Side-chain replacements in a minibinder against a bacterial Fido domain-containing protein

Target, the Fido domain-containing protein: MTWDWIQPSVVYAIHDKQLAEHGGAAGIKDRNLIESALARPQQRATYGNPPPDAADLAAAYAFGIVRNHGFNDGNKRIAWILARLFLALNKCTLQFDQSEAYTTMMSLSAGNLGEQEFAEWLRQRIV

Starting binder, 64 residues: VNYSFLFETPEMDAEFERLLDRAAAEARRQEKKGVPPHVALIAALARAIREQRRFVRRERRRRQ

The site is mostly helical. The binder's N-terminal loop lies against target Trp80, Tyr102 and Met105, and its first helix crosses target Ile81, Arg84 and Ala88. Its second helix runs from the target's nonpolar Val10 and Ile14 to the more polar Lys17, Gln18 and Glu21.

However plausible they look, all structures and binding effects here are computed, not measured. Each step makes replacements in the running best, which is initially the starting binder, and is judged against it.

1. With p.Phe5Asp + p.Arg28Pro, predicted affinity is lower. Binder Phe5 rests on target Trp80, Tyr102 and Met105, while binder Arg28 forms a salt bridge with target Asp4 and hydrogen bonds to the backbone of target Ala88 and Leu89. The variant cannot be placed reliably. A carboxylate in a nonpolar patch and a proline in a helix could each be responsible.

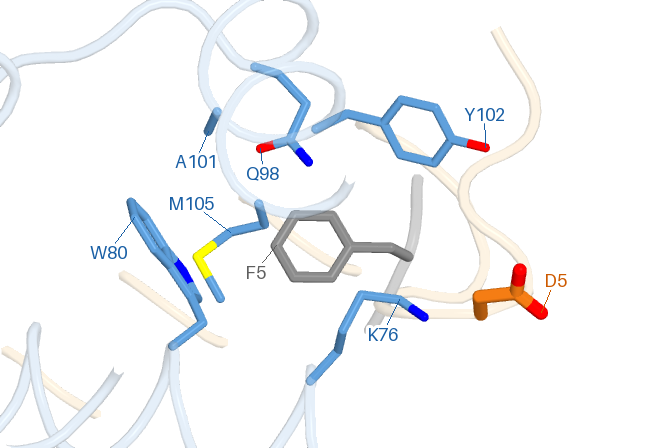
The p.Phe5Asp variant laid onto the earlier pose near target Trp80, Tyr102 and Met105, with the old side chain gray, the new one orange and target residues blue. In every panel, a dashed line is a polar contact in that particular model; the text follows the consensus of the predictions, so the two can differ.

2. The replacement p.Glu17Leu is predicted to be harmful. On the binder's first helix, Glu17 pairs with target Arg84, hydrogen bonds to target Trp80 and touches target Phe96. No dependable pose emerges with leucine, which presumably gives up both polar interactions without supplying enough packing in return.

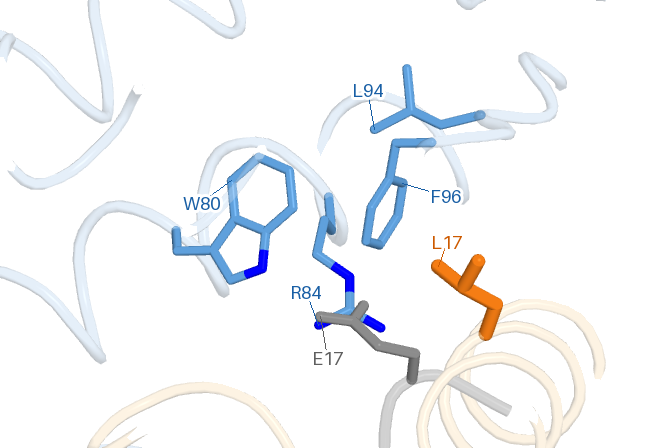
The replacement p.Glu17Leu beside target Trp80, Arg84, Leu94 and Phe96.

3. Predicted affinity decreases with p.Phe5Glu + p.His38Gln. A negative charge again replaces the binder's Phe5 ring, and the second helix loses the histidine that lies against target Gln7. The new contacts are uncertain. Burying a charge is a likely cost, but the glutamine may contribute.

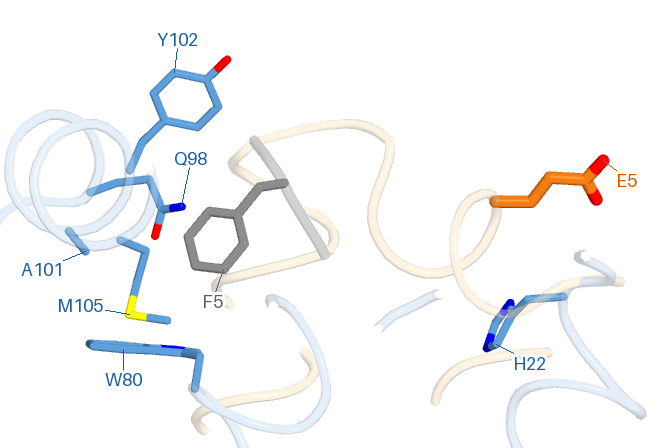
The p.Phe5Glu replacement, overlaid on the earlier pose, near target Trp80, Tyr102 and Met105.

4. The replacement p.Tyr3Trp is predicted to be harmless, with no clear gain, and is not kept. Either ring in the binder's loop lies against target Ser99 and Tyr102, so the larger one apparently finds nothing more to grip.

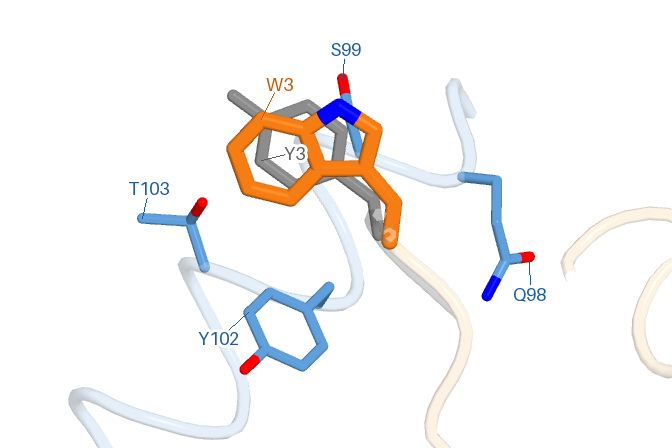
The replacement p.Tyr3Trp with target Gln98, Ser99, Tyr102 and Thr103.

5. For p.Ser4Trp + p.Glu17Trp, predicted affinity is lower. Binder Ser4 only grazes target Tyr102, whereas binder Glu17 has polar links to target Trp80 and Arg84. Losing those links or accommodating either bulky indole could be costly, and the variant has no trustworthy pose to show which.

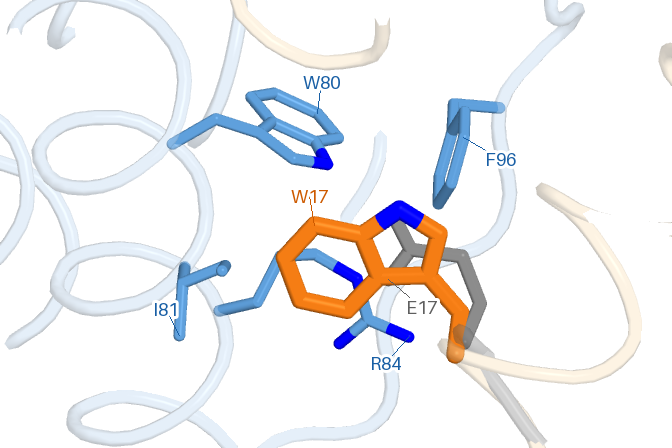
The p.Glu17Trp replacement, set on the earlier pose, among target Trp80, Ile81, Arg84 and Phe96.

6. The pair p.Asp13Gly + p.His38Tyr is predicted to be harmful. Binder Asp13 hydrogen bonds to target Gln98, and binder His38 meets target Gln7. Glycine removes that bonding side chain and may loosen the first helix, while tyrosine may crowd its neighbours. With the bound arrangement unresolved, both remain conjectures.

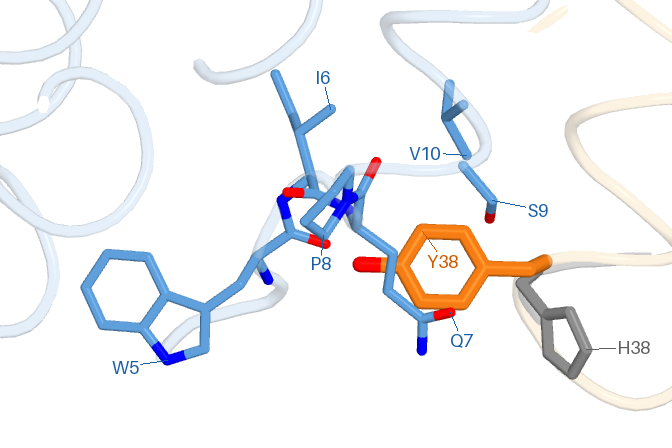
The p.His38Tyr replacement, superimposed on the earlier pose, near target Gln7, Pro8, Ser9 and Val10.

7. With p.Ser4Leu alone, predicted affinity decreases. The binder's serine merely brushes target Tyr102, and the variant cannot be positioned with confidence, so the contacts do not explain the result. The loop may need a small or polar residue here.

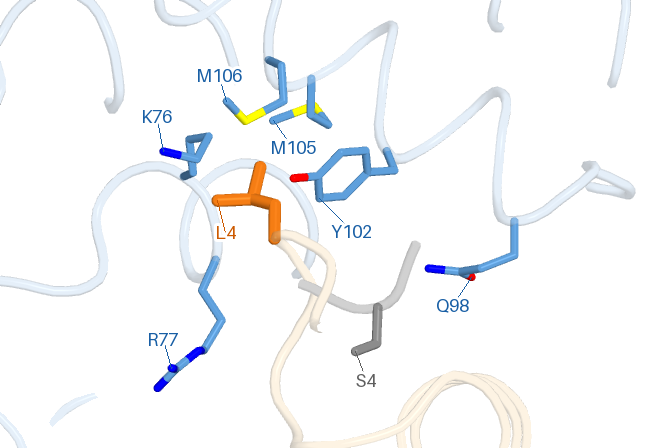
The p.Ser4Leu variant on the earlier pose, near target Arg77, Tyr102 and Met105.

8. Predicted affinity is lower for p.Phe5Tyr + p.Glu17Asn. Tyrosine brings a hydroxyl to the ring that faces target Trp80, Tyr102 and Met105. Asparagine, shorter than glutamate and neutral, cannot keep the salt bridge to target Arg84. Either could matter, and the new geometry is uncertain.

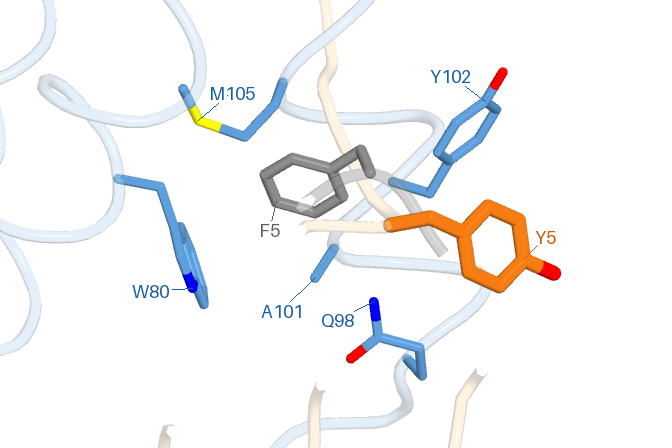
The p.Phe5Tyr replacement, laid onto the earlier pose, beside target Trp80, Ala101, Tyr102 and Met105.

9. Together, p.Phe5Trp + p.Leu6Pro are predicted to be harmful. Binder Leu6 nestles against target Arg77, Trp80 and Ile81, and its backbone hydrogen bonds to that arginine. Proline restricts the backbone and shortens the side chain's reach, while tryptophan may be too large for the space Phe5 fills. There is no reliable pose to test either idea.

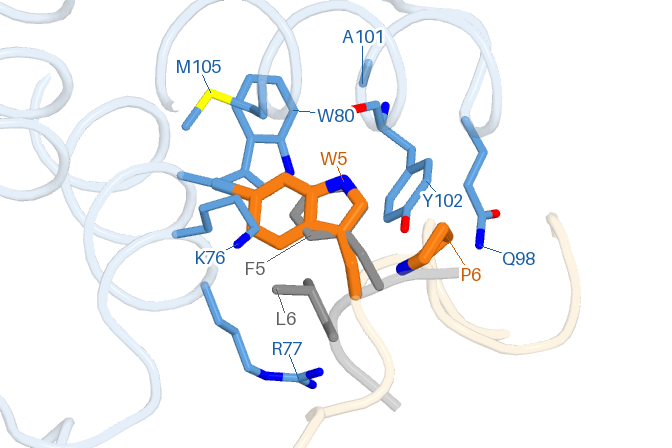
The pair p.Phe5Trp + p.Leu6Pro with target Arg77, Trp80, Tyr102 and Met105.

10. Predicted affinity decreases with p.Leu6Gly. Glycine removes the side chain that covers target Arg77, Trp80 and Ile81, and the variant finds no well-defined placement. Lost packing and a floppier loop are both reasonable explanations. The starting binder remains the running best.

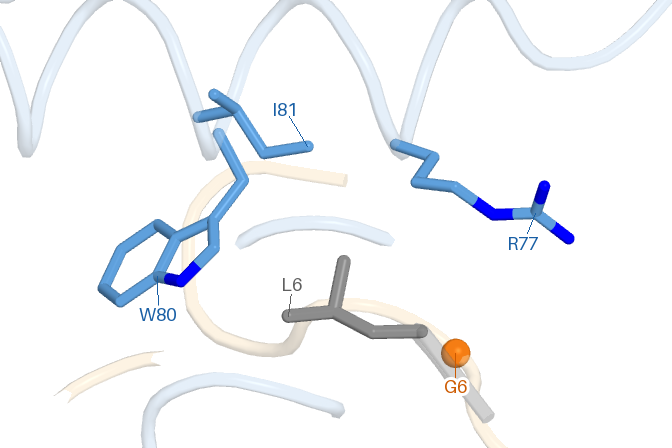
The p.Leu6Gly variant overlaid on the earlier pose, with target Arg77, Trp80 and Ile81.

11. With p.Ile49Tyr, predicted affinity is much higher, and the variant becomes the running best. On the binder's second helix, Ile49 touches target Lys17 and Glu21. Tyrosine keeps the lysine contact and hydrogen bonds to target Gln18, and its flat ring may suit the aliphatic stems of these polar residues. The binder's loop also shifts: Ser4 and Phe5 engage target Arg77, while Leu6 exchanges packing on that residue for target Gln98. The gain therefore need not be wholly local.

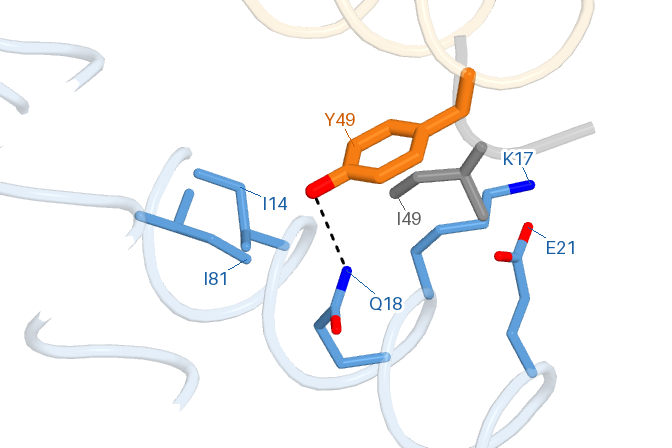
The replacement p.Ile49Tyr among target Ile14, Lys17, Gln18 and Glu21.

12. Predicted affinity decreases sharply with p.Leu41Trp. Binder Leu41 fits among target Val10, Leu85 and Leu89. Tryptophan retains the two leucines but loses the valine, and contacts change as far away as the binder's loop. The indole is probably too bulky for this hydrophobic recess.

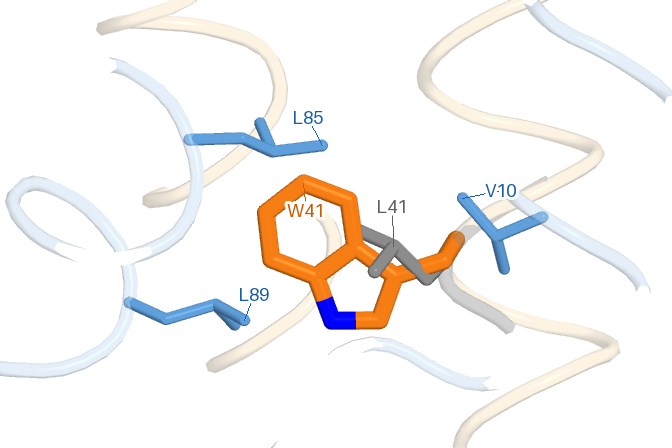
The replacement p.Leu41Trp with target Val10, Leu85 and Leu89.

13. The replacement p.Phe7Thr is predicted to be harmful. In the running best, the backbone of binder Phe7 hydrogen bonds to target Gln98. Threonine lacks that bond and only skims target His22, while neighbouring loop residues rearrange their hydrogen bonds. The ring may help to set the loop's shape.

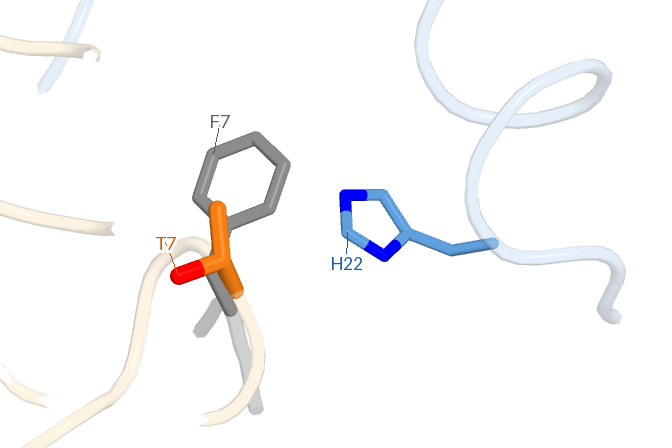
The replacement p.Phe7Thr near target His22, with the old binder laid onto the new pose.

14. With p.Phe5Ile + p.Glu17Phe, predicted affinity increases, and both replacements join Tyr49 in the running best. Binder Ile5 keeps the contacts with target Trp80, Ala101, Tyr102 and Met105, though not Arg77. Binder Glu17, by now bonded to target Arg84 and the backbone of target Leu94, gives way to a ring lying on target Trp80, Ile81 and Arg84. Aromatic packing may repay the lost salt bridge as leucine in step 2 apparently cannot. However, the background differs, the loop's hydrogen bonds shift too, and neither replacement is tested alone.

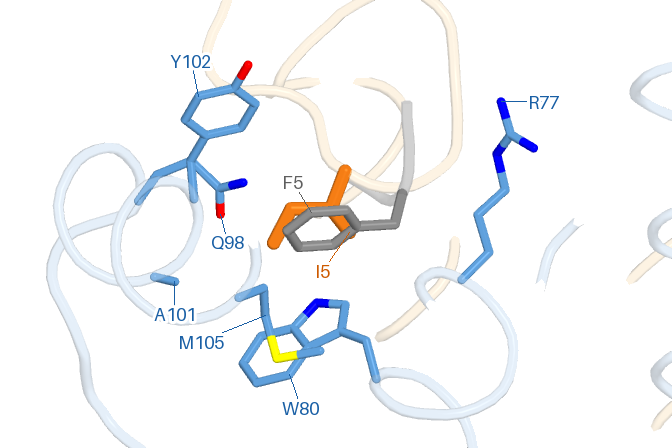
The replacement p.Phe5Ile among target Trp80, Ala101, Tyr102 and Met105.

15. Predicted affinity is essentially unchanged by p.Tyr49Phe, so tyrosine stays. Phenylalanine still leans on target Lys17 but loses the contacts with target Gln18 and Glu21, including the hydrogen bond. This suggests that the gain in step 11 owes more to the ring than to its hydroxyl.

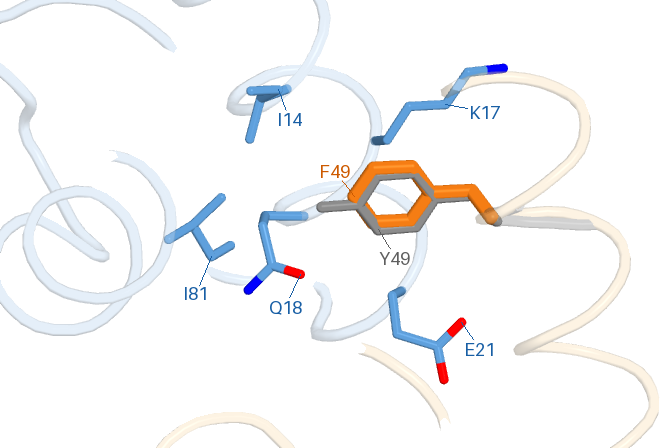
The replacement p.Tyr49Phe beside target Lys17, Gln18 and Glu21.

16. The replacement p.Tyr3Asn is predicted to be harmless, though no improvement, and is not carried forward. Both binder residues touch target Gln98, Ser99 and Tyr102 and use their backbone to hydrogen bond to the glutamine. Taken with step 4, this implies that side-chain identity matters little here.

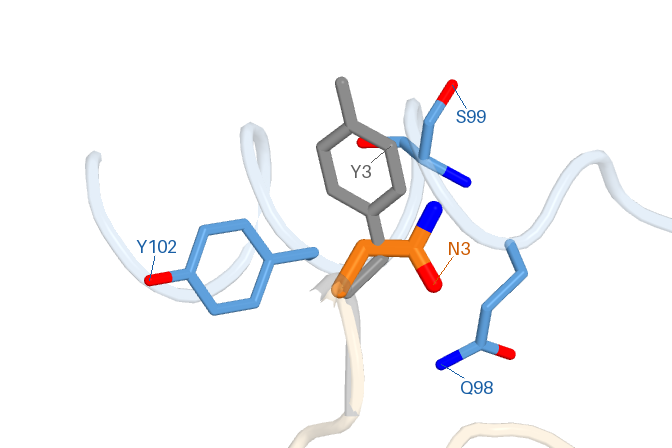
The replacement p.Tyr3Asn with target Gln98, Ser99 and Tyr102.

17. With p.Phe7Tyr + p.Met12Glu, predicted affinity stays about level, and the running best stands. Binder Phe7 now rests on target Glu21, whereas tyrosine hydrogen bonds to that glutamate and touches target His22. The new bond may do little more than replace bonds to water. Binder position 12 has no lasting target contact in either form.

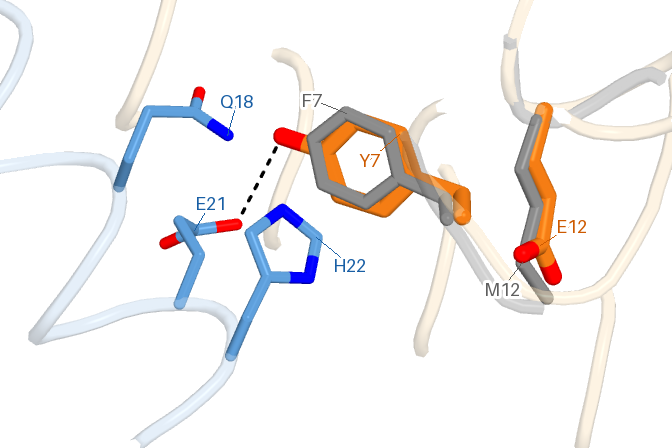
The pair p.Phe7Tyr + p.Met12Glu, shown with target Gln18, Glu21 and His22.

18. The replacement p.Leu45Met leaves predicted affinity about the same and is not adopted. Both side chains reach from the binder's second helix to target Ile14, which appears to accept either of these similarly sized nonpolar partners.

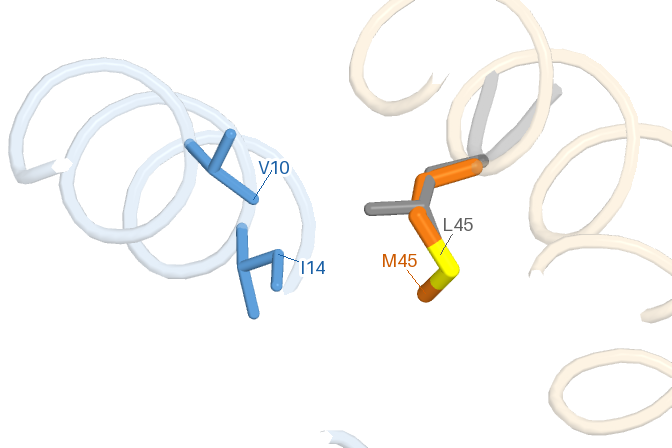
The replacement p.Leu45Met beside target Val10 and Ile14.

The best design overall comes from step 14 and carries p.Phe5Ile + p.Glu17Phe + p.Ile49Tyr. Its predicted affinity is much higher than that of the starting binder, and its interface is modelled with confidence.

Final binder: VNYSILFETPEMDAEFFRLLDRAAAEARRQEKKGVPPHVALIAALARAYREQRRFVRRERRRRQ

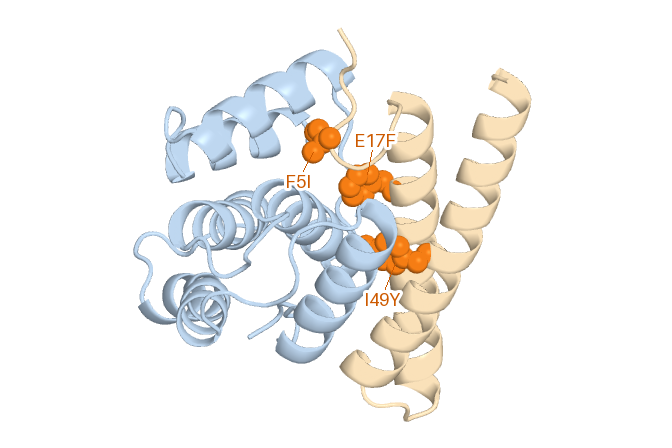
The whole final complex, with the target pale blue, the binder pale orange and the side chains that differ from the start as orange spheres.

On the binder's second helix, the predictions favor an aromatic ring at position 49, against target Lys17, with the hydroxyl optional. They favor leucine at position 41, among target Val10, Leu85 and Leu89, and accept leucine or methionine at 45. Around target Trp80, they favor binder Ile5 and Phe17 as a pair. The rest of the binder's loop does best with serine at 4, leucine at 6 and an aromatic residue at 7, while position 3 is permissive.

The predictions argue most strongly against tryptophan at binder position 41, and also against leucine at 4 or 17, glycine at 6 and threonine at 7. Acidic residues at 5, and proline or glycine in the first helix, are chemically suspect, although they are tested only alongside other replacements. Overall, the modelled target seems to reward well-fitted nonpolar and aromatic surfaces more than additional side-chain hydrogen bonds.